Side-chain replacements in a minibinder against FliW

The starting design was a 72-residue minibinder modelled against the flagellar assembly factor FliW. Its three helices lay on largely hydrophobic patches of the target, and the loops at both ends also made contact.

Target: MTTTTDVNTSVDITLDAGLVGFPLAQHFRLSEAEGGLYEMECLDIPDMAFVVIAPNPFFPDYSPVIDPSTAARLGIDSPEKALVFLVVNLGTENEGPAANLMAPLIVNTKTRKAMQVVLDGQNLPLRASLPVS

Starting design: QRFDDFIKSKAARKKFRRLAQKLAGQSDEFRRFVRANRAAFRSFADDRDPDGPDESRLSLKAALSQIRLASQ

All structures and outcomes here were computed, with each effect judged by comparing predicted interfaces, and nothing was measured. Each variant was made from the template, meaning the best design so far, and its replacements were kept only if it improved on that template.

The first variant combined V34M, R42H and A70I. Binder Val34 had touched target Gly36 and Pro57, Arg42 had formed a salt bridge with target Glu32, and Ala70 had shared a backbone hydrogen bond with target Ile66. Predicted binding was weaker. Met34 and Ile70 added contacts, but His42 lost the salt bridge, which may have outweighed them.

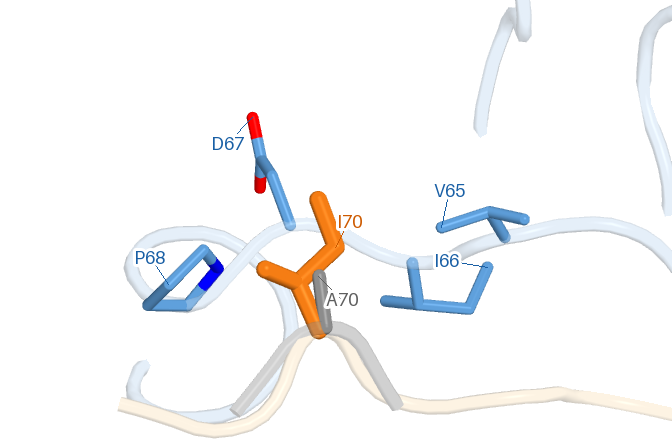
A70I beside target Val65, Ile66, Asp67 and Pro68, with the old side chain gray, the new one orange and target residues blue. These views use one predicted model apiece and draw its polar contacts as dashes; only those that persist from model to model count as bonds in the text.

I7L changed a residue in the binder's N-terminal loop that had rested on target Ala49. It gave a predicted gain and became the template. Leu7 also reached target Glu39, Phe50 and Val51 and formed a backbone hydrogen bond with Ala49, while binder Arg13 gained a salt bridge to Glu39. Moving the side-chain branch away from the backbone probably let the loop settle against the target strand.

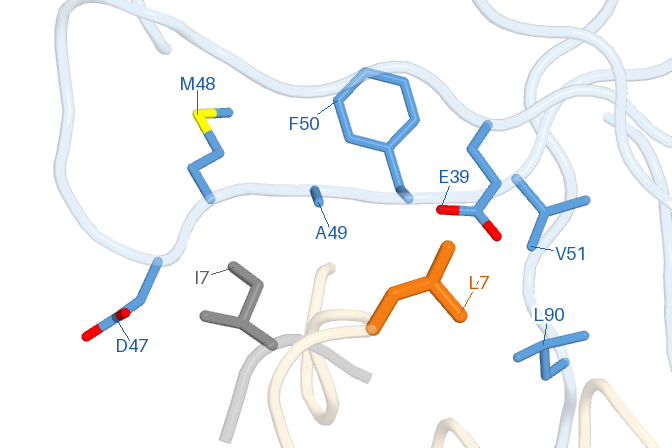
I7L with target Glu39, Ala49, Phe50 and Val51.

Next came Q26T, F44Q and D47W. Binder Gln26 and Asp47 had only grazed the target, whereas Phe44 in helix 2 had nestled among target Val11, Leu83, Val107, Thr109 and Arg112. The predicted loss was large, and the binder could not be placed reliably. Putting a polar amide into that mostly hydrophobic site was a plausible cause, though it was not tested alone.

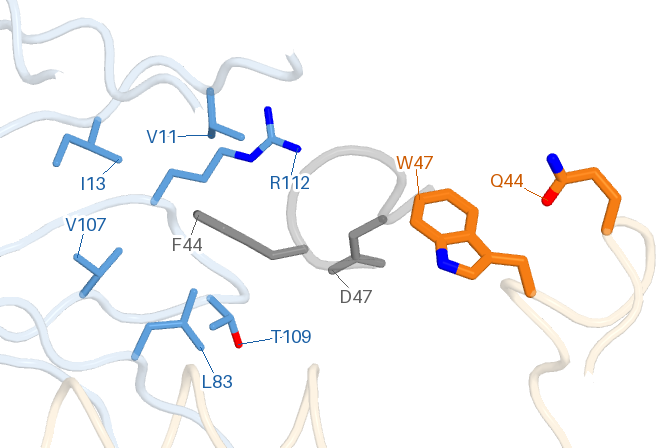
F44Q and D47W laid onto the template's pose, near target Val11, Leu83, Val107 and Arg112.

F3V altered a binder loop residue whose ring had lain against target Phe22, Phe50 and Val87. This was a poorer predicted binder. Val3 held no steady contact, presumably because it was too short to reach the aromatic patch.

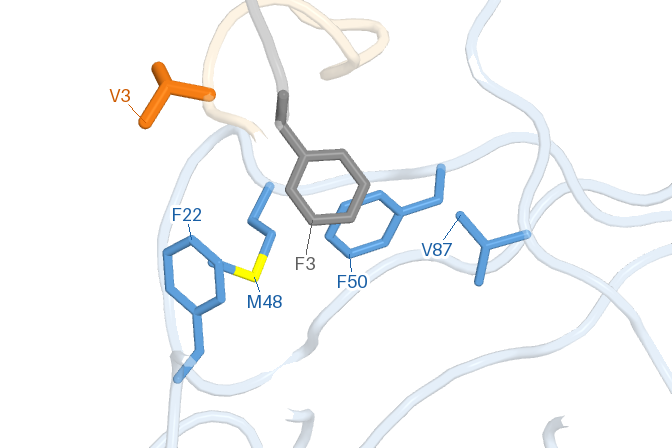
F3V near target Phe22, Phe50 and Val87.

R13E, R42A and D49H were tried together. The binder's arginines had paired with target Glu39 and Glu32 respectively, and its Asp49 had brushed target Lys110. The set was expected to hurt binding. None of the new residues engaged the target steadily, suggesting that at least one of the salt bridges mattered.

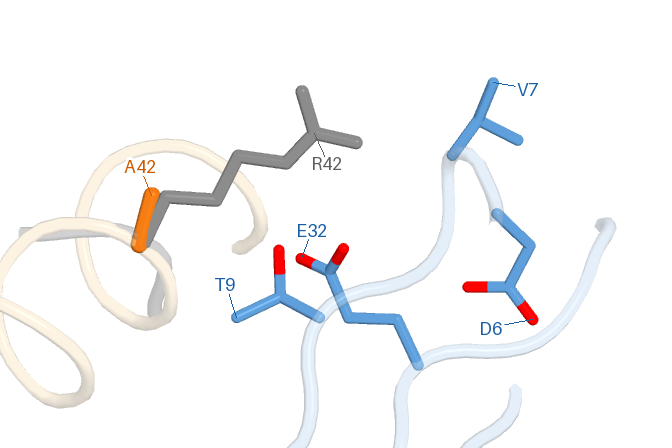
R42A beside target Thr9 and Glu32.

K8L, I67V and R68E involved both terminal loops. Binder Lys8 had paired with target Glu41, Ile67 had touched target Ile66, Pro79 and Ile106, and Arg68 had run along target Ser63 to Ile66. The result was a predicted loss. Leu8 traded the salt bridge for contacts around target Ala49, Val67 touched target Ile66 and Val84, and Glu68 kept the arginine's contacts. That pointed tentatively to position 8 or 67.

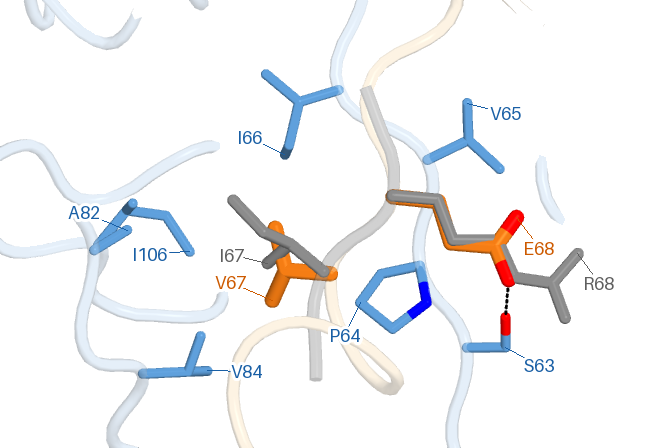
I67V and R68E with target Ser63 to Ile66, Val84 and Ile106.

Another variant carried R2G, F41I and L60I. Binder Arg2 had skimmed target Asn89, Leu60 had touched target Leu83, and Phe41 in helix 2 had spanned target Thr9, Val11, Leu30, Glu32, Tyr38 and Phe85. Predicted binding was far weaker. Ile41 reached only target Tyr38, Leu83 and Phe85, and Ile60 disengaged. The smaller side chain at 41 probably left the ring's site underfilled.

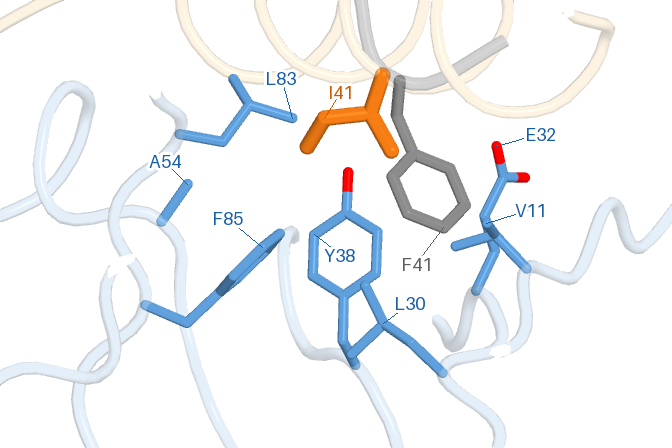
F41I among target Val11, Leu30, Tyr38, Leu83 and Phe85.

F6Y, L64R and L69Y followed. Binder Phe6 had covered target Asp47 to Ala49, Leu64 had just reached target Asn56, and Leu69 had met target Ile66 and Asp77 to Pro79. Together they made a poorer predicted binder. Tyr6 moved to target Asn89, Arg64 found no steady partner, and Tyr69 repacked nearby. Binder Leu7, Ala63 and Ser65 lost hydrogen bonds, so both regions may have shifted.

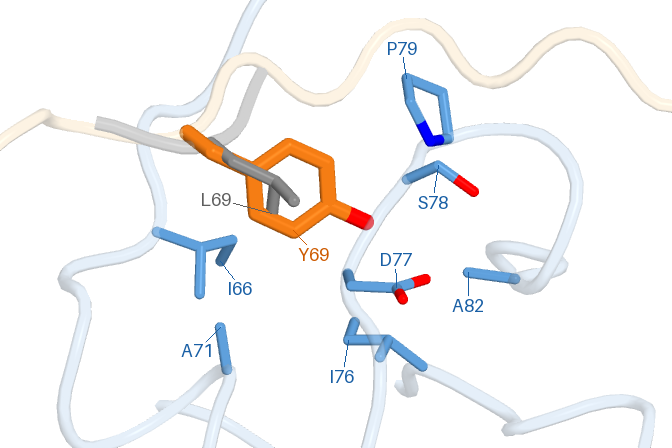
L69Y with target Ile66, Ala71, Ile76 and Pro79.

F6I, Q26E and Q66R changed the same binder phenylalanine, the lightly engaged Gln26, and Gln66, which had hydrogen-bonded to the target backbone at Asn56, Phe59 and Tyr62. Binding was predicted to weaken. Glu26 gained bonds to target Ser133, but Ile6 made only faint contact and Arg66 left the glutamine's network for target Ser63. A compact amide probably suited that loop better.

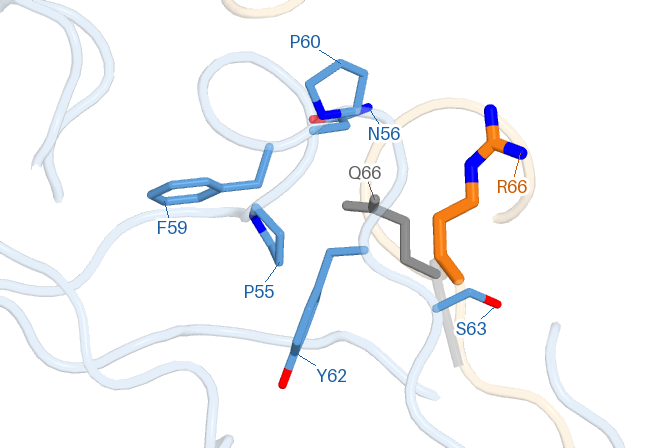
Q66R beside target Asn56, Phe59, Tyr62 and Ser63.

Then came F3M, L19Q and N37G. Binder Phe3 had occupied the aromatic patch, Leu19 in helix 1 had sat against target Leu37, Pro97 and Leu130, and Asn37 had hydrogen-bonded to target Asn56. A large predicted loss followed. Met3 touched target Phe22 and Met48, while Gln19 and Gly37 made almost no contact. Lost hydrophobic packing, the missing bond and a flexible glycine in helix 2 could all have contributed.

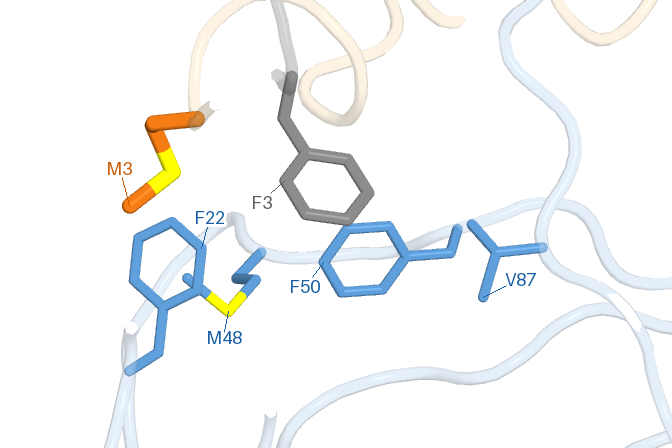
F3M with target Phe22, Met48, Phe50 and Val87.

K15M, F30L and F41L spanned helices 1 and 2. Binder Lys15 had engaged target Leu90 and Gly91, Phe30 had leaned on target Pro57 and Phe58, and Phe41 had filled its broad site. This was a much poorer predicted binder, with no dependable placement to inspect. Both variants lacking Phe41 thus fared badly, suggesting a need for its ring, although neither isolated it.

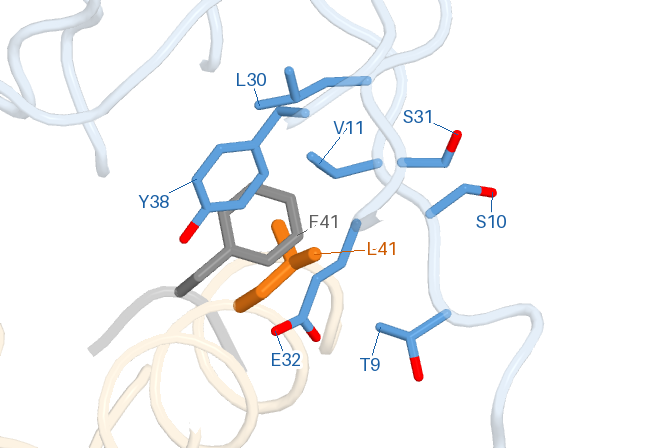
F41L near target Val11, Leu30, Glu32 and Tyr38.

In the variant with A20Y, F33T and L69T, binder Ala20 had touched target Glu34, Phe33 had covered target Asn56 and Pro57, and Leu69 had reached target Ile66 and Asp77 to Pro79. These replacements were expected to hurt. Tyr20 added target Gly35 and Thr33 kept its partners, but Thr69 nearly let go, perhaps being too small and polar.

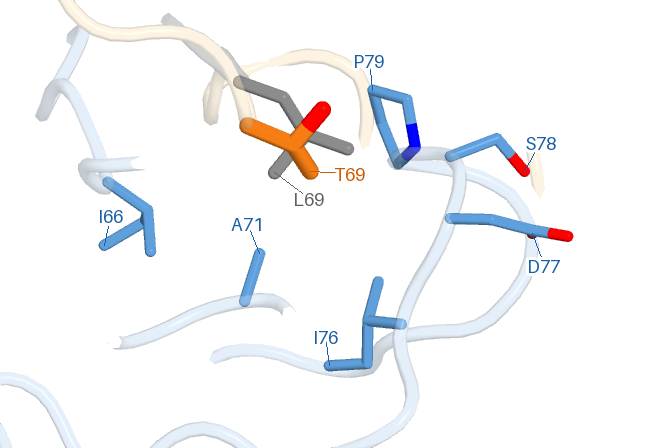
L69T near target Ile66, Ala71 and Pro79.

L23V shortened a helix 1 residue that had contacted target Gly35, Leu37 and Phe58. Predicted binding was about the same, so the template kept leucine. Val23 lost target Leu37, a contact that was apparently dispensable or offset by small gains elsewhere.

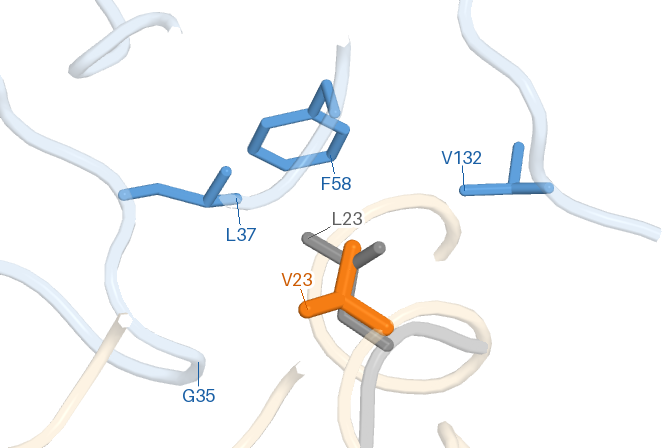
L23V with target Gly35, Leu37 and Phe58.

K8R, Q26M and D49L changed the binder lysine paired with target Glu41 and two loop residues at the interface's edge. The prediction hardly moved, and none was kept. Arg8 bridged to target Glu41 and Asp47, and Met26 touched target Val132. Hydrogen bonds lost from helix 3 may have cancelled these additions.

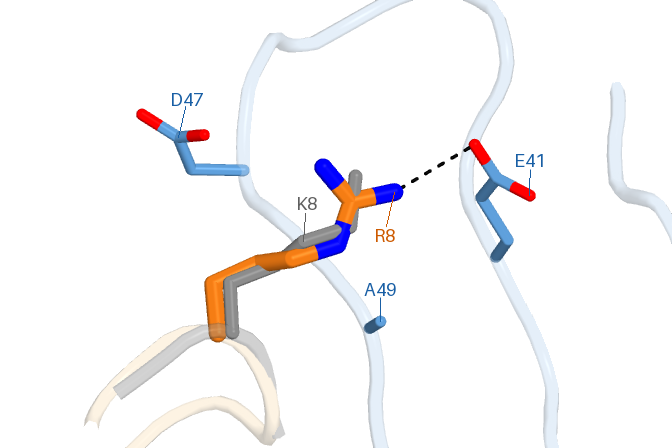
K8R beside target Glu41, Asp47 and Ala49.

R68F replaced the binder arginine lying along target Ser63 to Ile66. It was predicted to be roughly neutral and was not adopted. Phe68 retained the backbone hydrogen bonds to target Pro64 and Ile66, as glutamate had, so this position seemed to work mainly through its backbone.

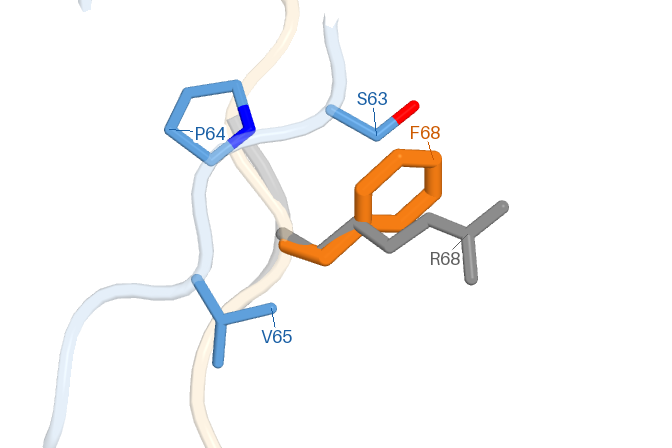
R68F along target Ser63, Pro64 and Val65.

L7M revisited the binder leucine set against target Glu39 and Ala49 to Val51. Predicted binding was weaker. Like the original isoleucine, Met7 touched only target Ala49 and lacked the backbone bond, and binder Phe3 and Phe6 lost contacts too. Leucine's shape appeared to matter beyond its hydrophobicity.

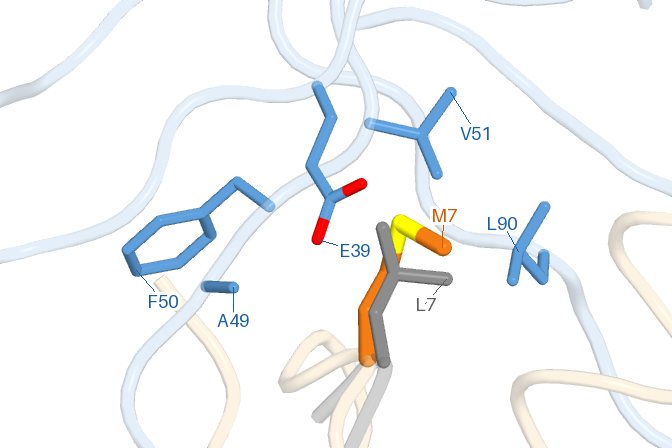
L7M with target Glu39, Ala49, Phe50 and Val51.

A20I, G52D and L64W were combined. Binder Ala20 had touched target Glu34, Gly52 had no steady contact, and Leu64 in helix 3 had brushed target Asn56. Predicted binding was stronger, and all three were kept. Trp64 settled among target Tyr38, Ala54, Leu83, Val84 and Phe85 and hydrogen-bonded to the Val84 backbone. Ile20 and Asp52 gained no partners, making the large indole the likeliest contributor, though it was not tested alone.

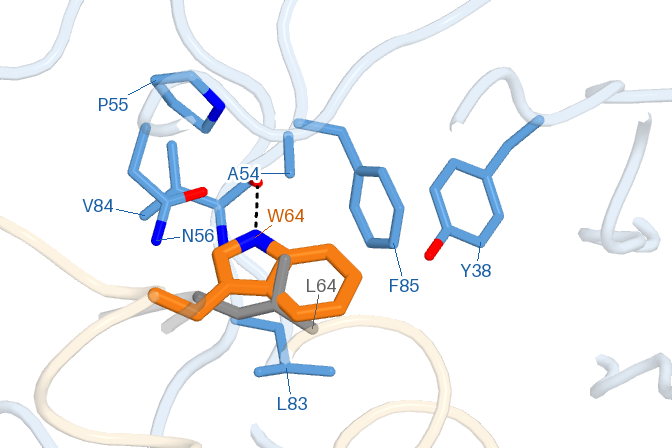
L64W among target Tyr38, Ala54, Leu83, Val84 and Phe85.

That variant, carrying I7L, A20I, G52D and L64W, was the best overall. It was a far better predicted binder than the start, with a confidently modelled interface.

Final design: QRFDDFLKSKAARKKFRRLIQKLAGQSDEFRRFVRANRAAFRSFADDRDPDDPDESRLSLKAAWSQIRLASQ

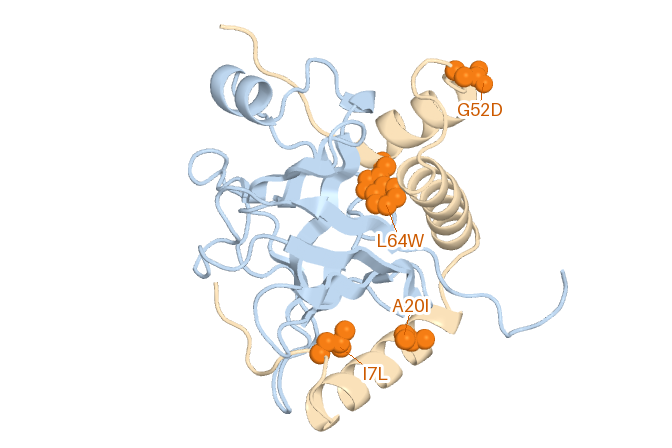
The final complex, with the target pale blue, the binder pale orange and side chains that differ from the start as orange spheres.

Overall, the predictions favored well-fitted hydrophobic side chains spread across FliW. Single replacements supported phenylalanine at binder position 3 and leucine at 7, both near target Phe50. Combined replacements pointed less directly to aromatic rings at binder positions 41 and 44, tryptophan at 64, and leucines at 19 and 69. Among polar contacts, the predictions favored keeping binder Arg13 and Arg42 opposite target glutamates, Gln66 against the target backbone, and the C-terminal loop's backbone pairing with target Pro64 and Ile66. Binder position 23 tolerated valine, and 68 tolerated phenylalanine. The predictions argued against shrinking the aromatic anchors, making hydrophobic contacts polar, or trading salt bridges for extra surface contact.